The target is a bacterial DUF3820 family protein: MQQPNPEILKELVIAQMPFGKYKGRILCDLPAYYLEWFAAKGFPEGKLGMQLATLYEIKTNGLGEILEGLKKLR

The starting binder is an antibody Fv: VH: QVQLQESGPGLVKPSETLSLTCTVSGFSISGKFWHWVRQAPGKGLEWLGVIQNSKYKRYNTPFTSRLTISVDTSKNQFSLKLSSVTAADTAVYYCARSLKFALEHWGQGTLVTVSS VL: EIVLTQSPDFQSVTPKEKVTITCRASQSIFILLHWYQQKPDQSPKLLIKHASTLESGIPSRFSGSGSGTDFTLTINSLEAEDAATYYCQQALLQYPTFGQGTKLEIK

The two are predicted to dock like this:
Amino acid sequence: MQQPNPEILKELVIAQMPFGKYKGRILCDLPAYYLEWFAAKGFPEGKLGMQLATLYEIKTNGLGEILEGLKKLR
Amino acid sequence: QVQLQESGPGLVKPSETLSLTCTVSGFSISGKFWHWVRQAPGKGLEWLGVIQNSKYKRYNTPFTSRLTISVDTSKNQFSLKLSSVTAADTAVYYCARSLKFALEHWGQGTLVTVSS
Amino acid sequence: EIVLTQSPDFQSVTPKEKVTITCRASQSIFILLHWYQQKPDQSPKLLIKHASTLESGIPSRFSGSGSGTDFTLTINSLEAEDAATYYCQQALLQYPTFGQGTKLEIK
């Protein structure tokens, strides 16, 4: 039986990008090419870097529908 | 072919700093996630921390006060410093690269013994 | 922290038998569960990523399944060289954790 509510991912669908080209956009809605740019340049320090790196890996593994499901539970 | 090789002293005295270097060959260190993992004799794997492009770092919670991971892109190396070691820090230390949440490339490991 | 609990801790097995090892996560990790094989005096080797994707060069007798919190590694016809310790691993939020390991020995 799968657990439907991975609490550790909920913030990805509510937190906003604090700077840059997509300032104010919900993190899970950042385009993949922007996350790829961070992957090449380096993710930021701290919590934001963790969140962006996680989104990058989720989106590159075809798991984006999980984020859409989390959005519905917000 | 990507190769990772740990190097550093195999014997460290208690209370001193354990210092290791991982040399990466066959691939640029930039843009990738580089990890340290250790394994005490007869025990399981314990993740220590990760670094990406010197800006992004995460350390396993018990080690946050003692552990520093750094990268030197000009030498294609990343390194580990663990301060105030005790016998409990005796282990084989591995460097590794992750991609897509998986640790896909590992060094061969180096044993570090903490003893007087 | 996501805790991974493997079962069993140890199993003595006969060649040609089917072997099943389980890994249970303390919370959902979707399919982001990976399996490693570690032979004595060697570094870990990635076998299966994302629950079921066999890594290049790994024999087809190895398979993985599961999602959410319950995952299984299966060796369909054990060979003598499969005697090793097996670990599951996850890295959500770029914070890897490992199961405690399952040691397989040949009878």

Numbering is sequential along each chain. Binder residues are marked VH or VL, and all others are the target's. At the start, CDR-H2 lies against the helix end and loop at Ala39 to Phe43, and reaches Gly49 and Met50. CDR-H1 touches Phe43 and Ala53, CDR-H3 meets Glu57 and Asn61, and VL covers the hydrophobic Ile8, Leu63 and Ile66. All structures and binding effects here are model predictions, so experiments could disagree.

## Variant 1

Following VH Phe33Glu + VH Arg58Glu + VL Gln27Lys, predicted binding is severely impaired. In the starting design, VH Phe33 rests on Phe43 and Ala53, VH Arg58 touches Met50, and VL Gln27 has no steady contact. The variant cannot be placed reliably. Carboxylates probably suit this nonpolar surface poorly, though no replacement is isolated.

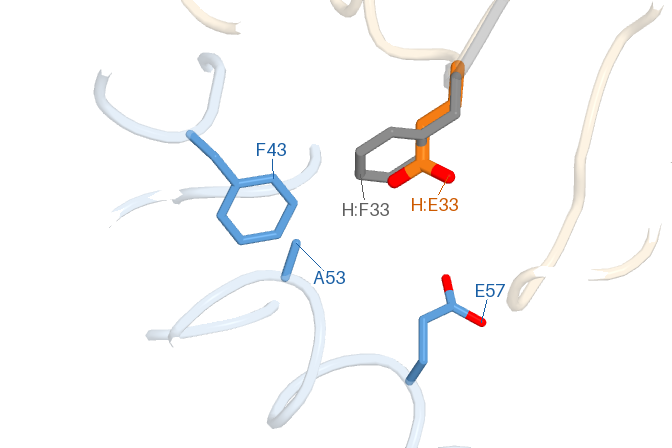
VH Phe33Glu on the earlier pose near Phe43, Ala53 and Glu57, with the old side chain gray, the new orange and target residues blue. The close-ups each come from a single predicted structure, whose polar contacts are dashed; the text counts only contacts that most of the models share.

## Variant 2

As for VH Asn53Arg + VH Lys100Tyr, the binder is predicted to bind far worse. VH Asn53 originally hydrogen-bonds to the Ala40 and Lys41 backbone, while VH Lys100 touches Asn61 and bonds through its own backbone to Glu57. Extra bulk may disturb these bonds, but no dependable complex emerges to check.

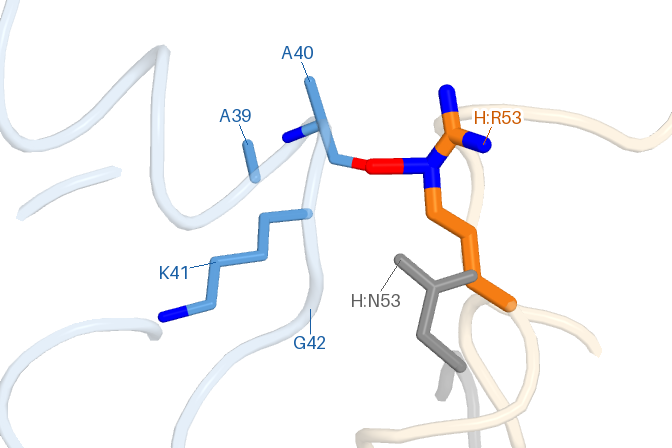
VH Asn53Arg beside Ala39, Ala40, Lys41 and Gly42.

## Variant 3

Here VH Arg58Ile + VH Leu99Tyr is examined. Modelled binding is essentially unaffected. VH Ile58 keeps the Met50 contact, and VH Tyr99 hydrogen-bonds to Asn61 where leucine only grazed Glu57. VL contacts with Leu63 and Ala53 disappear, possibly offsetting that bond. The starting design remains the current lead.

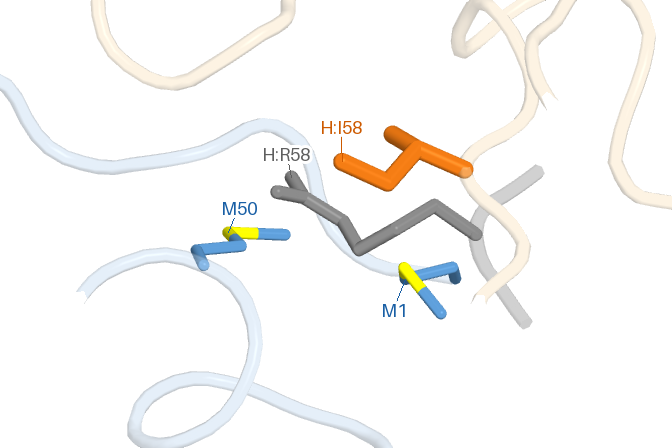
VH Arg58Ile with Met1 and Met50.

## Variant 4

VH Asn53Arg + VL Ser28Asp is predicted to be roughly affinity-neutral and is not kept. VH Arg53 preserves the backbone bonds and also leans on Lys41, while VH Arg58 loses Met50. VL position 28 makes no steady contact either way. Since arginine is tolerated here, VH Lys100Tyr is the likelier problem in variant 2.

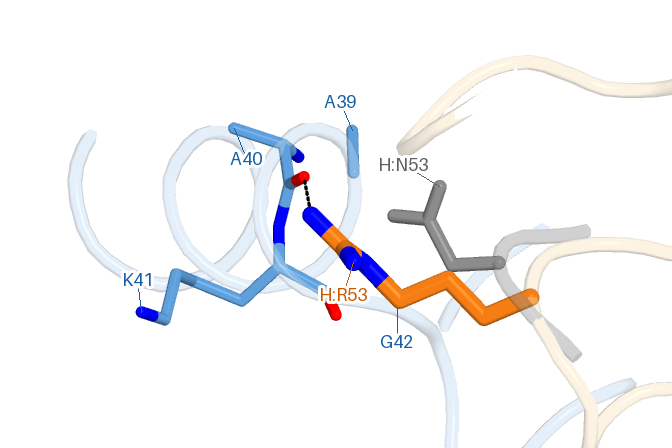
VH Asn53Arg against the Ala39 to Gly42 stretch.

## Variant 5

Following VH Lys55Arg + VH Leu103Phe + VL Gln94Met, the complex shows improved predicted binding, making this the current lead. Where lysine skimmed the target loop, VH Arg55 hydrogen-bonds to the Gly42 backbone and lies along Gly42, Phe43 and Pro44. VH position 103 stays out of steady contact, and VL Met94 touches Ala53 more lightly than glutamine did. The flat, hydrogen-donating guanidinium is a plausible contributor, but the gain belongs to the set.

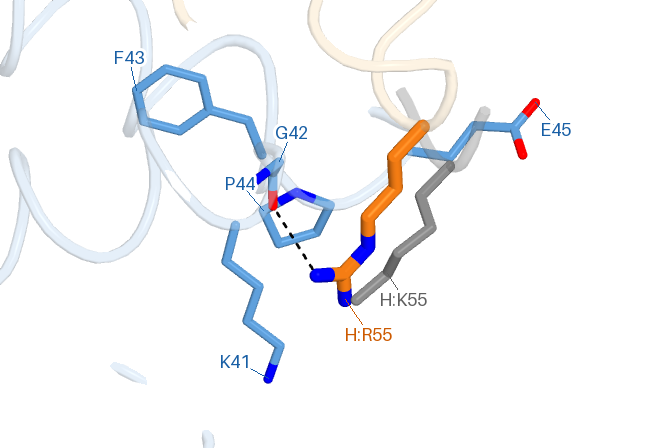
VH Lys55Arg alongside Lys41 to Glu45.

## Variant 6

With VH Leu99Arg + VH Phe101Ser, the binder ends up binding worse in the model. VH Phe101 nestles among Thr54, Glu57, Ile58 and Leu63, whereas serine offers only a backbone bond to Glu57. VH Arg99 loses even leucine's faint contacts. Removing the ring likely leaves a hydrophobic patch uncovered.

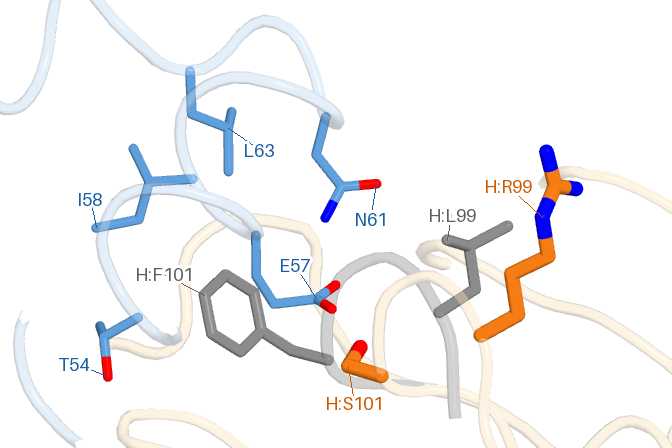
VH Phe101Ser + VH Leu99Arg with Thr54, Glu57, Ile58, Asn61 and Leu63.

## Variant 7

Here the pair is VH Gln52Trp + VL Phe30Ile, and computed binding is diminished. VH Trp52 gains packing on Gly49, Met50 and Ala53 but gives up glutamine's bonds to the Ala39 and Phe43 backbone. VL Ile30 still reaches Ile66 and Leu70. The pose shifts and VH Phe33 leaves Phe43 and Ala53, suggesting that added bulk displaces useful contacts.

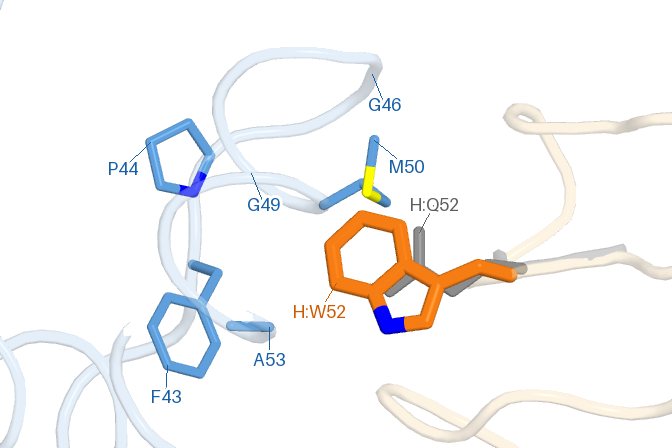
VH Gln52Trp near Phe43, Gly49, Met50 and Ala53, with the old binder laid onto the new pose.

## Variant 8

The prediction for VH Arg55Ile + VH Tyr56Ile + VL Leu93Asp is strongly affinity-reducing. Without a trustworthy pose, only the old contacts offer clues. Isoleucine cannot reproduce the VH Arg55 bond to Gly42, or the aromatic face VH Tyr56 presents to Phe43, Gly49 and Met50. VL Asp93 would put charge where leucine meets Ile8 and Leu9.

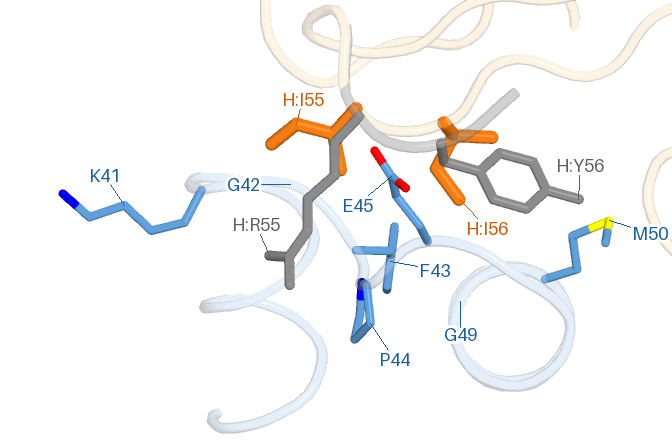
VH Arg55Ile + VH Tyr56Ile with Gly42, Phe43, Pro44, Gly49 and Met50.

## Variant 9

Following VH Phe101Leu + VL Phe30Val, modelled binding drops sharply. VH Leu101 holds Glu57 but loses Thr54, Ile58 and Leu63. VL Val30 keeps Ile66 but loses Gln3 and Leu70. Both remain hydrophobic, so size and shape seem to matter too.

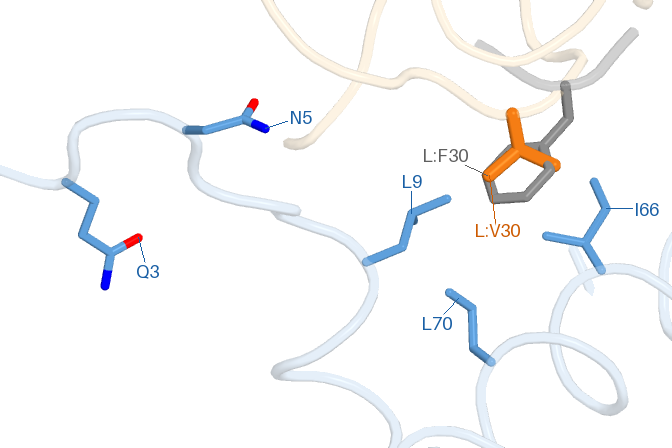
VL Phe30Val with Gln3, Leu9, Ile66 and Leu70.

## Variant 10

As for VH Arg58Asn + VH Lys100Ala, the binder is expected to bind far better and becomes the current lead. The contacts do not explain it: VH Asn58 loosens the Met50 contact, and VH Ala100 retains both the backbone bond to Glu57 and the Asn61 packing. Shedding long, charged side chains may reduce the cost of desolvating and ordering them.

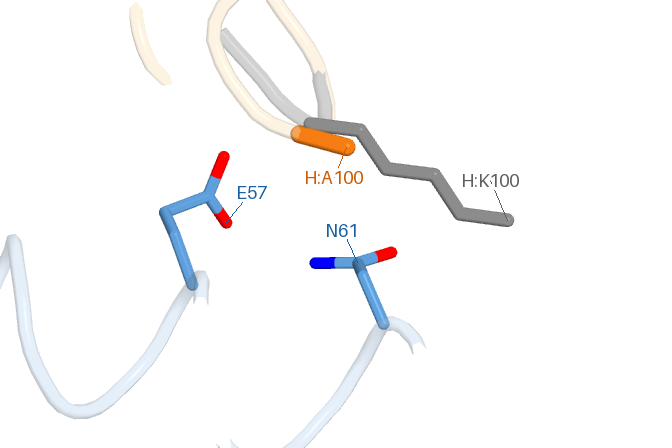
VH Lys100Ala beside Glu57 and Asn61.

## Variant 11

Here VH Ala100Lys + VH Phe101Met + VL Phe30Trp is examined. Predicted binding is greatly diminished. VH Lys100 adds no contact over alanine, VH Met101 misses Ile58 and Leu63, and VH Phe33 loses target Tyr56 and Glu57. VL Trp30 adds Leu9 to Ile66 and Leu70, apparently without compensating.

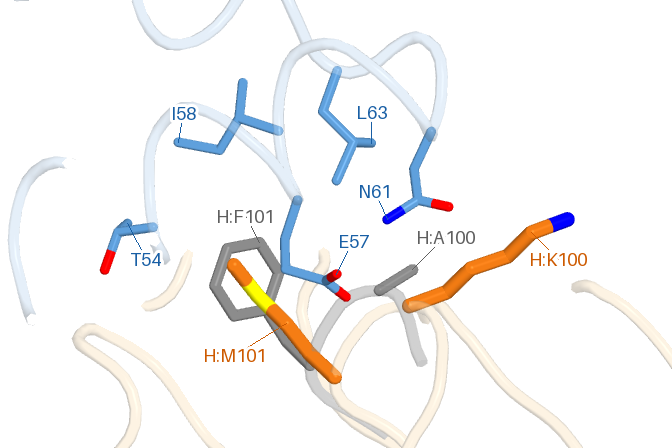
VH Phe101Met + VH Ala100Lys with Thr54, Glu57, Ile58, Asn61 and Leu63.

## Variant 12

VL Ile29Val + VL Pro96Ala is computed to be affinity-enhancing and becomes the current lead. Neither position holds a steady target contact before or after. An indirect effect on loop shape is possible, but their contacts offer no explanation.

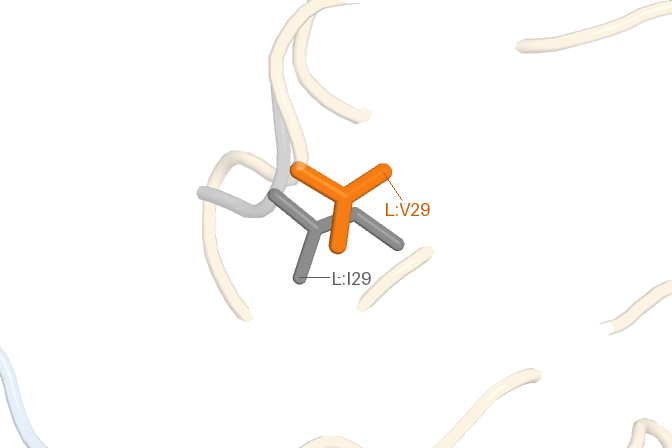
VL Ile29Val, with no target residue close enough to draw.

## Variant 13

Following VH Phe33Ile + VH Leu99Phe, the complex shows much weaker predicted binding. VH Phe33 spans target Phe43, Ala53, Tyr56 and Glu57, while isoleucine reaches only Glu57. VH Phe99 firms up a marginal Asn61 contact, but VH Asn58 loses the bond to the Gln2 backbone that it makes in the current lead. Lost aromatic coverage is a likely cause.

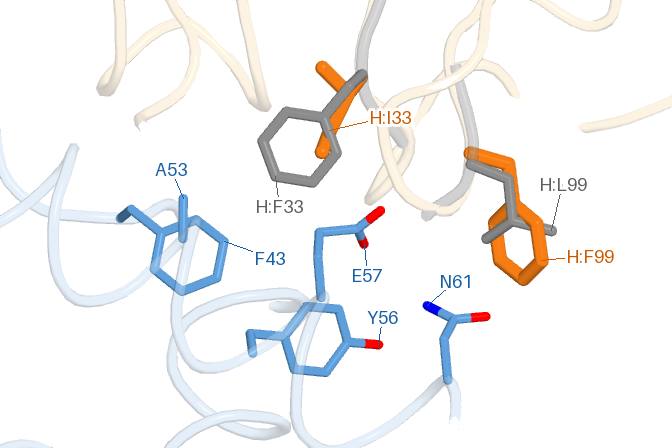
VH Phe33Ile + VH Leu99Phe with target Phe43, Ala53, Tyr56, Glu57 and Asn61.

## Variant 14

With VH Asn58Arg + VH Phe101Met, the modelled binder ends up binding worse. VH Arg58 trades Gln2 for Met50, and contacts from VH Thr61 to Gln3 and VL Leu93 to Pro4 also go. VH Met101 merely brushes Thr54, Glu57 and Ile58, again suggesting that a flexible chain substitutes poorly for the ring.

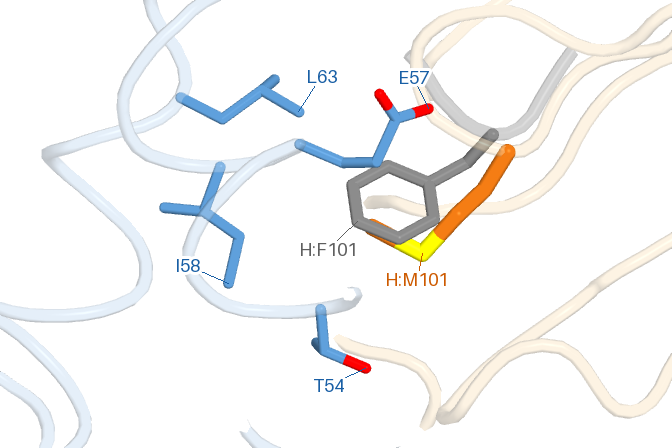
VH Phe101Met among Thr54, Glu57, Ile58 and Leu63.

## Variant 15

Here the replacements are VH Ala100Lys + VL Tyr95Arg, and computed binding falls steeply. VH Lys100 keeps alanine's contacts and adds Leu63, but VL Arg95 abandons tyrosine's packing on Gln3 and Pro4. VH hydrogen bonds to Gln2 and Gln3 vanish too. Releasing the target's N-terminus, restoring lysine's charge, or both could be responsible.

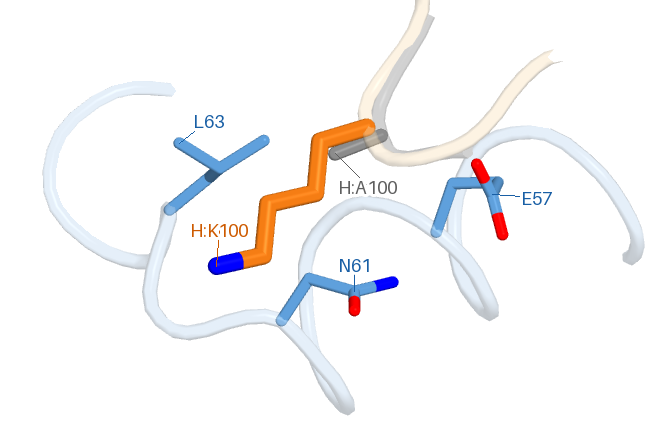
VH Ala100Lys near Glu57, Asn61 and Leu63.

## Variant 16

The prediction for VH Arg55Ser + VL Gln27Ile is about affinity-neutral, so the current lead stays. VH Ser55 loses arginine's packing but bonds to the backbone of Phe43 instead of Gly42. VL Ile27 settles onto Pro6, which glutamine only grazed. A small hydrogen-bond donor may suffice at this loop, or the two effects may cancel.

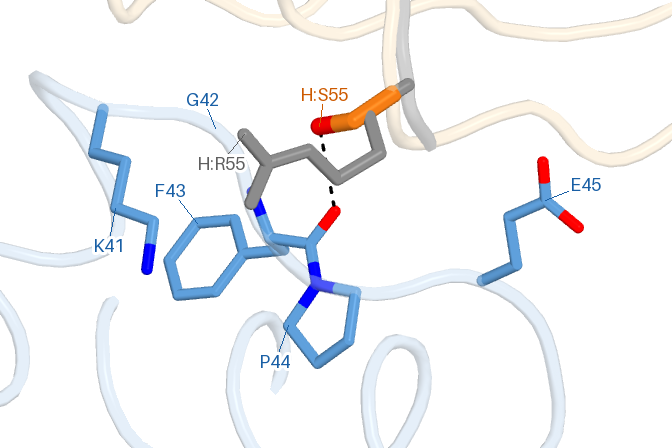
VH Arg55Ser alongside Lys41 to Glu45.

## Variant 17

Following VL Phe30His + VL Leu32Tyr + VL Leu93Lys, predicted binding is heavily impaired. In the current lead, VL Phe30 and VL Leu32 together cover Leu63, Ile66 and Leu70, while VL Leu93 sits among Pro4, Ile8, Leu9, Met50 and Thr54. Polar or charged groups probably fit these largely hydrophobic patches badly, though the model finds no reliable arrangement to inspect.

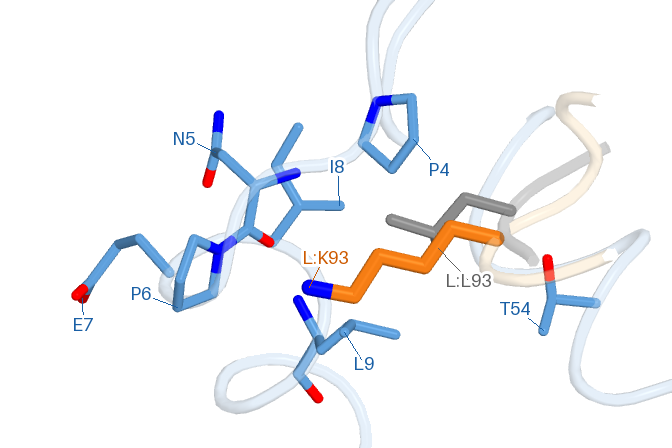
VL Leu93Lys laid onto the earlier pose, near Pro4, Ile8, Leu9 and Thr54.

## The final design and what the target favors

The best design is variant 12, predicted to bind far better than the start, with a confidently modelled interface. It carries VH Lys55Arg + VH Arg58Asn + VH Lys100Ala + VH Leu103Phe + VL Ile29Val + VL Gln94Met + VL Pro96Ala.

Final sequence: VH: QVQLQESGPGLVKPSETLSLTCTVSGFSISGKFWHWVRQAPGKGLEWLGVIQNSRYKNYNTPFTSRLTISVDTSKNQFSLKLSSVTAADTAVYYCARSLAFAFEHWGQGTLVTVSS VL: EIVLTQSPDFQSVTPKEKVTITCRASQSVFILLHWYQQKPDQSPKLLIKHASTLESGIPSRFSGSGSGTDFTLTINSLEAEDAATYYCQQALLMYATFGQGTKLEIK

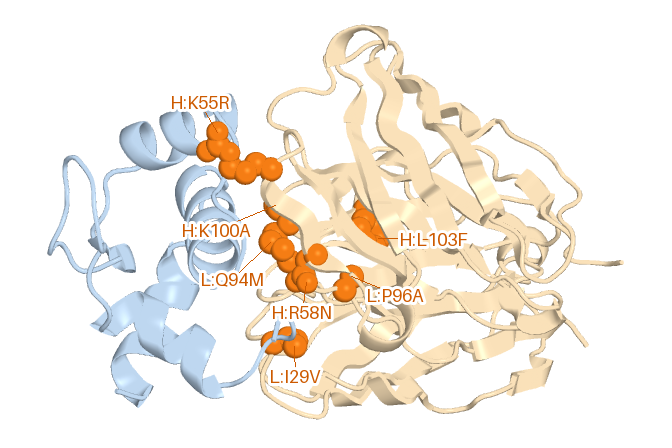
The final complex, with the target pale blue, the binder pale orange and side chains that differ from the start as orange spheres.

Replacements always come in groups here, so preferences at single positions are inferences. The predictions favor phenylalanine at VH 33 and VH 101, against the helix bearing Ala53 to Ile58, with VH Tyr56 over Phe43 and Met50. They also favor hydrophobic VL Phe30, VL Leu32 and VL Leu93 on the patches around Ile66 and Ile8.

Along the Ala39 to Phe43 backbone, they favor hydrogen-bond donors: glutamine at VH 52, with more latitude at VH 53 and VH 55. VH Asn58 and VL Tyr95 suit the target's N-terminus, and alanine is enough at VH 100, whose backbone supplies the bond to Glu57.

The predictions disfavor shrinking the contacting aromatic rings, adding charge to the hydrophobic patches, and putting bulky residues at VH 52 or VH 100.